The target is an ABM domain-containing protein from the Terrabacteria group.

Target sequence: MSLTAIEHWYLTPEAAEKAFEVMQEMDDILEGNAHNSAGWDGHARFFQSHEDPTHVIMYYSWRSKAEHELLLESETALLKDFLAKYCTRDREVEYATELPVDV

Starting antibody Fv, numbered sequentially along each chain: VH: QVQLVQSGAEVKKPGSSVKVSCKASGGTLIDSQVNWVRQAPGQGLEWMGGIRVKSGSANYAQKFQGRVTITADKSTSTAYMELSSLRSEDTAVYYCARRNTDDDERGHAMDVWGQGTTVTVSS VL: QSVLTQPPSASGTPGQRVTISCSGSSSNIERQYVNWYQQLPGTAPKLLIYDDDKRPSGVPDRFSGSKSGTSASLAISGLQSEDEADYYCAAWDLLLHEFVFGGGIKLTVL

Predicted starting complex, target first:
């Protein structure tokens, strides 16, 4: 049974003006490790908040919370320069269960 | 069924570079990660790196970082591995191997292997 | 030194069941898919088991994979002379950011 990881990223005002390019750079940094992982289920989605353009929300599925925590640990060294360049603080992560509402 | 066909054997001097090609037939590589795995004589398998063809993103084993470059040409369905600053210890058979990255048929294994390319490094 | 540990050799007689082991860690075997490759002498490796316990088309059902914690196993029942080969376990290692292999195990059929 998979779960949804929801990540909150906090960009600098300058990075927020080009948020698409910044988040594409982030994905390019992380995809080699994440996409080879058994936990990866594909189809990440990214959203920039209208109320606070420095706030980006992404979500994607992962196989389990324990495996996702290992992913986060594995990404620490990969993200060091990215965080220093584009972000005001570390990402925040929460987990949810998808509700299969038929609309 | 996709098949991977590699370029022929190479004899190289220490300090030179080698570039091995890996061409798909019977399909394309666009929904593939192409990996390079080598095997020295009498030794086991060793992953060198791989490239996700659609994005062009490559990653490398730490042992080979700085000496190996992996590329792909989408239009010819061909991947390449170039290893520089060759030493006698680089004498090995070099394999390319595909992992399926199609969204609907994604796998985690190297399910198709090339025939291997022997690279001999000697004076 | 291989990240995944396999015994260097194993042997069996025709018709016997043999089990080949592979040991790793939480960043590979426990939390990632384990794959098994068969390498016949002088040939390229061939995928034998994927995603811990699944067989590709054309691989006989006498080959089976299993995993418990940080250890994985390949079982071969009804051993045949053509099973004489090297066998490698493999997985992605999430912390190393690499595919890792066992050192390989030479199976001899006596």
């Amino acid at each position: 049974m998979s779960l949804t990881a929801i990540e909150h990223w906090y960009l600098t005002p300058e990075a927020a003006e080009k948020a698409f390019e910044v988040m594409q750079e982030m994905d390019d940094i992380l995809e080699g490790n994440a996409h080879n992982s058994a936990g990866w289920d594909g189809h990440a989605r990214f959203f920039q908040s209208h109320e606070d353009p420095t706030h980006v929300i992404m979500y994607y599925s992962w196989r389990s919370k324990a495996e996702h925590e290992l992913l986060l640990e594995s990404e620490t060294a990969l993200l060091k320069d990215f965080l220093a360049k584009y972000c005001t603080r570390d990402r925040e992560v929460e987990y949810a269960t998808e509700l299969p509402v038929d609309v | 069924q996709v098949q991977l066909v590699q370029s022929g054997a190479e004899v190289k001097k220490p300090g030179s570079s080698v570039k091995v090609s890996c061409k798909a037939s019977g399909g394309t590589l666009i929904d593939s990660q192409v990996n390079w795995v080598r095997q020295a004589p009498g030794q086991g398998l060793e992953w060198m790196g791989g490239i996700r063809v659609k994005s062009g993103s490559a990653n490398y084993a730490q042992k080979f970082q700085g000496r190996v470059t992996i590329t792909a040409d989408k239009s010819t369905s061909t991947a390449y591995m170039e290893l520089s600053s060759l030493r006698s210890e680089d004498t090995a058979v070099y394999y390319c191997a595909r992992r399926n990255t199609d969204d609907d048929e994604r796998g985690h294994a190297m399910d198709v292997w090339g025939q291997g390319t022997t690279v001999t490094v000697s004076s | 030194q291989s990240v995944l540990t396999q015994p260097p050799s194993a042997s069996g007689t025709p018709g016997q069941r043999v089990t080949i082991s592979c040991s790793g860690s939480s960043s590979n075997i426990e939390r990632q898919y384990v794959n098994w490759y068969q390498q016949l002498p002088g040939t390229a490796p061939k995928l034998l088991i994927y995603d811990d316990d699944k067989r590709p088309s054309g691989v006989p059902d006498r080959f089976s994979g299993s995993k418990s914690g940080t250890s994985a196993s390949l079982a071969i029942s009804g051993l045949q002379s053509e099973d004489e080969a090297d066998y490698y376990c493999a997985a992605w290692d999430l912390l190393l950011h690499e595919f890792v292999f066992g050192g390989g195990i030479k199976l001899t059929v006596l």

All structures and binding effects here come from computation, not experiment.

Problem: The first trial pairs heavy-chain Q33N and N59D. Q33 in CDR-H1 hydrogen-bonds to target N36, while N59 in CDR-H2 only grazes target G32 and N36. Rate the pair: helps, hurts, or neutral?

Solution: It is predicted to hurt, so the starting design remains the parent. No reliable pose emerges. The shorter asparagine may fall short of target N36, but the added negative charge could also be responsible.

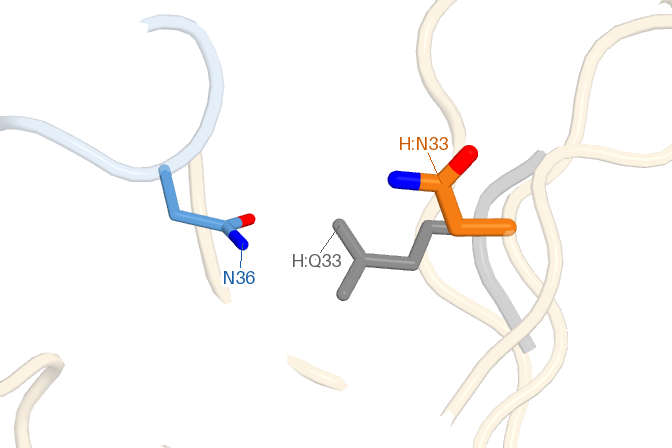
Heavy-chain Q33N beside target N36, with the old side chain gray, the new one orange and the target blue. Here and below, any dashes link polar atoms that lie close in one sampled model; the discussion ignores those that don't recur across predictions.

Problem: Light-chain W92 in CDR-L3 lies against target N33 and N36, hydrogen-bonding to the side chain and backbone of N33. Is W92L likely to strengthen binding?

Solution: No, predicted binding is far weaker, and the parent stays. The variant cannot be placed confidently on the target. Leucine lacks tryptophan's broad ring and hydrogen-bond donor, which probably both suit these asparagines.

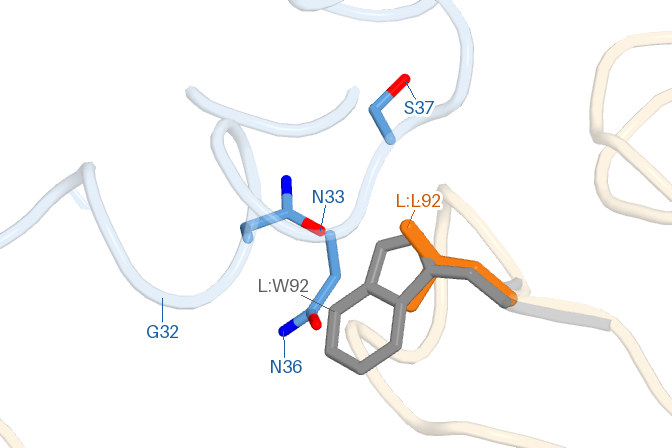
Light-chain W92L laid onto the parent's pose, near target G32, N33, N36 and S37.

Problem: Heavy-chain R106 in CDR-H3 rests against target W40 and D41. If R106M were made, would binding suffer?

Solution: No, it is expected to hold about steady, and the parent is kept. Methionine finds no lasting contact. Heavy-chain R52 gains contact with target H35, while heavy-chain Q33 loses its bond to target N36. The replaced arginine apparently contributes little.

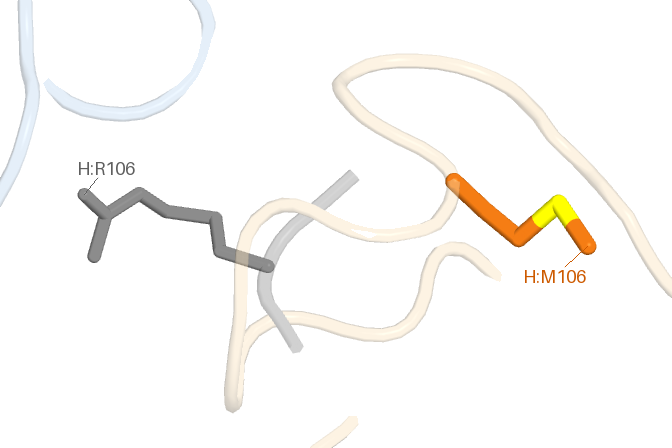
Heavy-chain R106M, with the parent laid onto the new pose.

Problem: Heavy-chain R106 touches target W40 and D41. Light-chain Y33 in CDR-L1 touches target A38 and hydrogen-bonds to target R63. Does combining heavy-chain R106Y with light-chain Y33D help or hurt?

Solution: It hurts predicted binding, and neither mutation is kept. There is no trustworthy pose to inspect. Losing the light-chain ring against target A38 is a plausible cause, but neither change is tested alone.

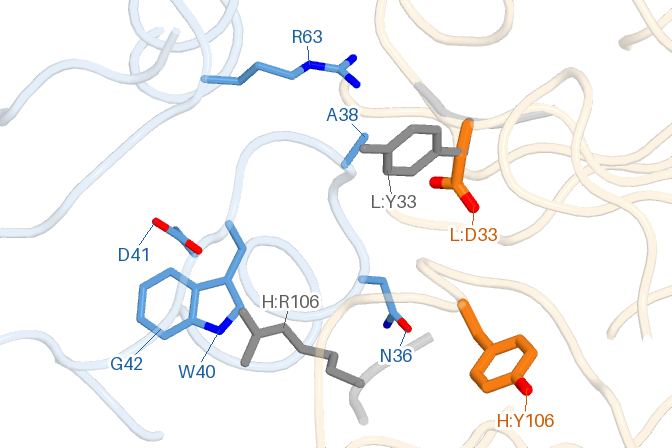
Light-chain Y33D and heavy-chain R106Y laid onto the parent's pose, near target A38, W40, D41 and R63.

Problem: Heavy-chain R52 in CDR-H2 lies against target E31 and G32, forming a salt bridge with E31. Light-chain H97 in CDR-L3 touches target N33 and L78 and hydrogen-bonds to the target S74 backbone. Can I order R52F with H97S without worrying about losing binding?

Solution: Yes, predicted binding holds about steady, though the pair is not adopted. Phenylalanine covers target E31, G32 and H35, and serine hydrogen-bonds to target N33, while light-chain W92 loses a bond there. Gains and losses may cancel.

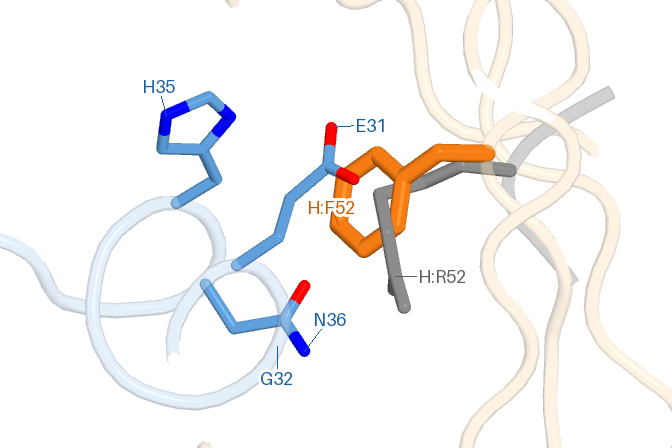
Heavy-chain R52F with target E31, G32, H35 and N36.

Problem: Heavy-chain R99 in CDR-H3 presses against target N36 and hydrogen-bonds to both it and the target H35 backbone. Should I expect R99K to boost binding?

Solution: Yes, a boost is predicted, and this variant becomes the parent. Lysine keeps the backbone bond and the packing but drops the bond to target N36. Light-chain Y33 settles against target R63, while light-chain R31 and Q32 lose contacts. A slimmer positive group may fit better, although the contacts do not clearly explain the gain.

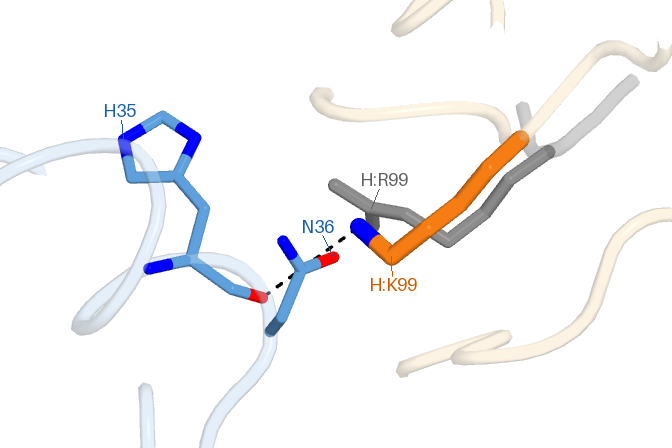
Heavy-chain R99K with target H35 and N36.

Problem: Heavy-chain K99 now bonds to the target H35 backbone and leans on target N36. Rate K99L: helps, hurts, or neutral?

Solution: It hurts in the model, so lysine stays. Leucine only brushes target N36. Unlike lysine and arginine, it has no long, positively charged arm, which this polar patch seems to prefer.

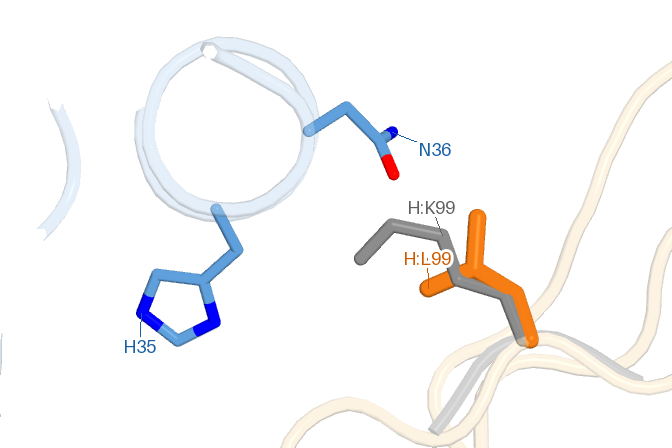
Heavy-chain K99L with target H35 and N36.

Problem: Light-chain H97 touches target N33, S74 and L78 and bonds to the S74 backbone. Is H97S alone likely to strengthen binding?

Solution: No, it is predicted to weaken it, and histidine stays. Serine touches and hydrogen-bonds to target N33 but no longer reaches target S74 or L78, suggesting it is too small to span these helical residues. Its earlier neutral showing may reflect compensation by heavy-chain R52F, or the different parent.

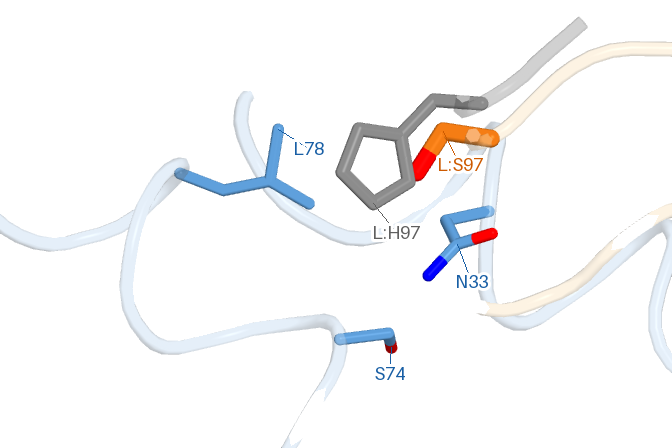
Light-chain H97S with target N33, S74 and L78.

Problem: Light-chain R31 in CDR-L1 now rests on target L70. If R31A were made, would binding suffer?

Solution: No, computed binding is about the same, and the parent stands. Alanine's backbone hydrogen-bonds to target R63. Light-chain Y33 loses its hold on that residue, while light-chain Q32 regains a bond to target S37. The long side chain seems dispensable.

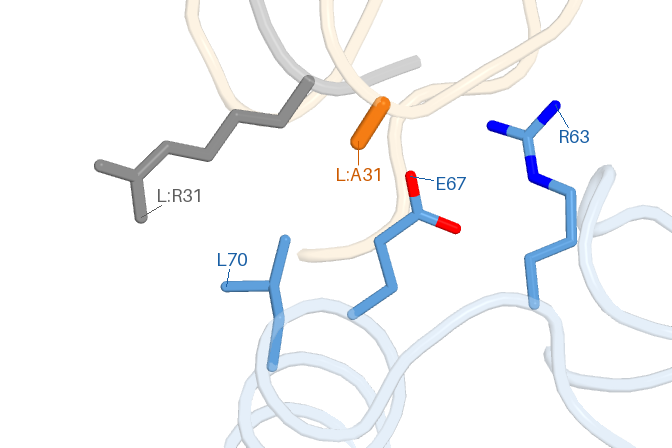
Light-chain R31A with target R63, E67 and L70.

Problem: Heavy-chain Q33 hydrogen-bonds to target N36. Does Q33E help or hurt?

Solution: It helps predicted binding and joins the parent. Glutamate keeps the bond, heavy-chain K99 adds its own to target N36, and heavy-chain R106 packs against target W40 and D41. Glutamate has glutamine's reach, and its charge may make it a better acceptor or help position the lysine.

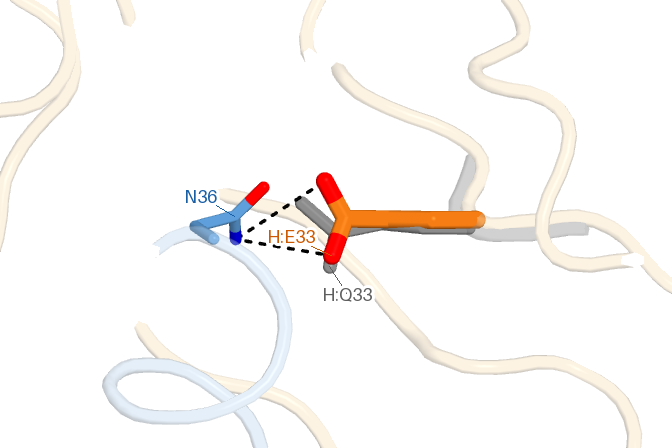
Heavy-chain Q33E with target N36.

Problem: Light-chain R31 still touches target L70. Can I order R31F without worrying about losing binding?

Solution: Yes, binding is expected to hold about steady, and the parent is unchanged. Phenylalanine lies against target E67 and L70, and its backbone bonds to target R63. Arginine, alanine and phenylalanine fare alike, which suggests a tolerant position.

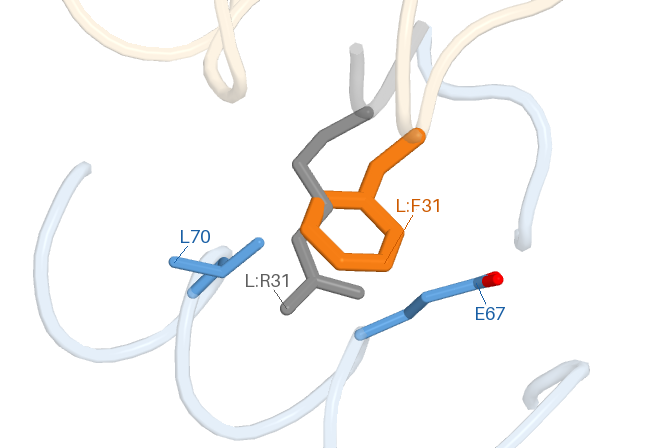
Light-chain R31F with target E67 and L70.

Problem: In CDR-L3, light-chain L94 touches target S74, while light-chain H97 touches target N33, S74 and L78 and bonds to the S74 backbone. Should I expect L94P with H97T to boost binding?

Solution: Yes, the model favors the pair, and both are carried forward. Proline meets target L70, threonine spans target N33 and L78, and light-chain L95 gains contact with target L70 and E73. Heavy-chain K99 loses its hydrogen bonds to the target. Proline may stiffen the loop, and threonine offers a methyl group that serine lacks, but neither can be credited alone.

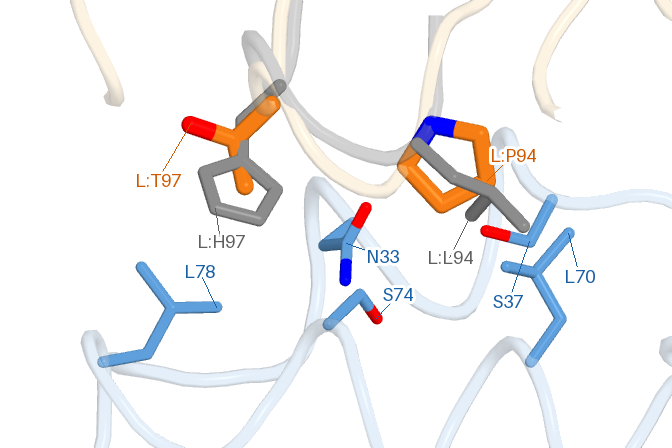
Light-chain L94P and H97T with target N33, S37, L70, S74 and L78.

Problem: Heavy-chain S55 in CDR-H2 hydrogen-bonds to target E31. Rate S55Q: helps, hurts, or neutral?

Solution: It is predicted to hurt, so serine stays. Glutamine touches target E31 without bonding, and heavy-chain S57 loses contact with target D28. Although heavy-chain R52 gains a salt bridge to target E31, a short hydroxyl probably suits this spot beside the carboxylate better.

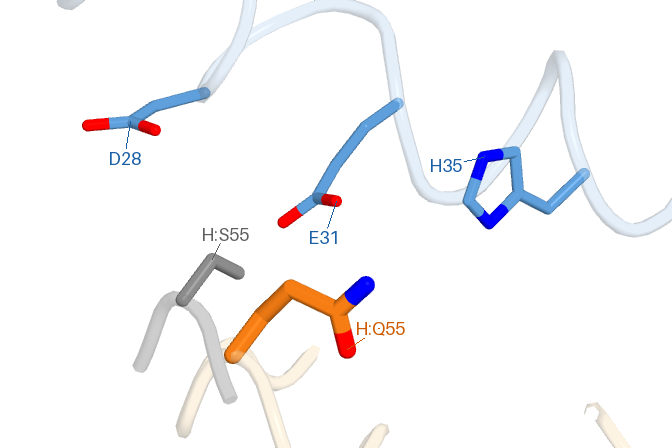
Heavy-chain S55Q with target D28, E31 and H35.

Problem: Light-chain P94 sits against target L70. Is P94I likely to strengthen binding?

Solution: No, the prediction is roughly neutral, and proline stays. Isoleucine reaches target L70 and L71, while light-chain T97 loses contact with target L78. Proline's rigidity therefore seems unnecessary, and nonpolar contact with this helix may suffice.

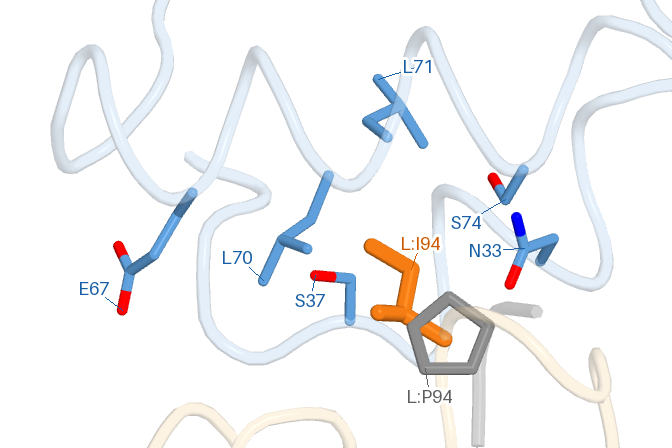
Light-chain P94I with target residues including L70, L71 and S74.

Problem: Light-chain Q32 in CDR-L1 hydrogen-bonds to the backbone of target A38, in a loop. If Q32L were made, would binding suffer?

Solution: Yes, predicted binding suffers greatly, and the mutation is dropped. Leucine only skims target A38 and L70. Heavy-chain S57 also loses its bond to target E31, and heavy-chain R106 leaves target W40. Glutamine's amide probably anchors the target loop as a hydrocarbon cannot.

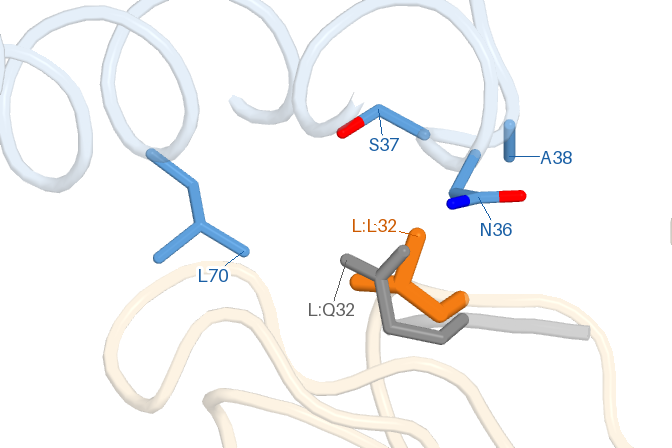
Light-chain Q32L with target N36, S37, A38 and L70.

The best design carries heavy-chain Q33E and R99K with light-chain L94P and H97T. It is predicted to bind far better than the start, with moderate confidence in the modelled interface.

Its sequence: VH: QVQLVQSGAEVKKPGSSVKVSCKASGGTLIDSEVNWVRQAPGQGLEWMGGIRVKSGSANYAQKFQGRVTITADKSTSTAYMELSSLRSEDTAVYYCARKNTDDDERGHAMDVWGQGTTVTVSS VL: QSVLTQPPSASGTPGQRVTISCSGSSSNIERQYVNWYQQLPGTAPKLLIYDDDKRPSGVPDRFSGSKSGTSASLAISGLQSEDEADYYCAAWDPLLTEFVFGGGIKLTVL

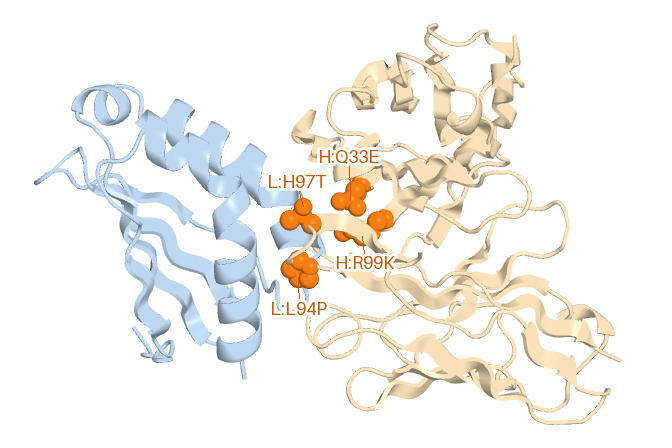
The final complex, with the target pale blue, the binder pale orange and side chains that differ from the start as orange spheres.

The predictions favor a binder that meets the target's N33 to A38 stretch with hydrogen bonds and an aromatic face. Light-chain W92 and Q32 matter most among the positions tested. Near target N36, heavy-chain 33 does best as glutamate and heavy-chain 99 as lysine, although that lysine has no steady target contact in the final model. Target E31 favors a small hydroxyl at heavy-chain 55. Along the helical surface from target L70 to L78, the preferred combination is proline or isoleucine at light-chain 94 with threonine at 97.

Light-chain 31 tolerates varied side chains, and heavy-chain 106 accepts methionine. The predictions argue against leucine at light-chain 32, light-chain 92 or heavy-chain 99, glutamine at heavy-chain 55, and serine alone at light-chain 97. They also disfavor two pairs: heavy-chain Q33N with N59D, and heavy-chain R106Y with light-chain Y33D.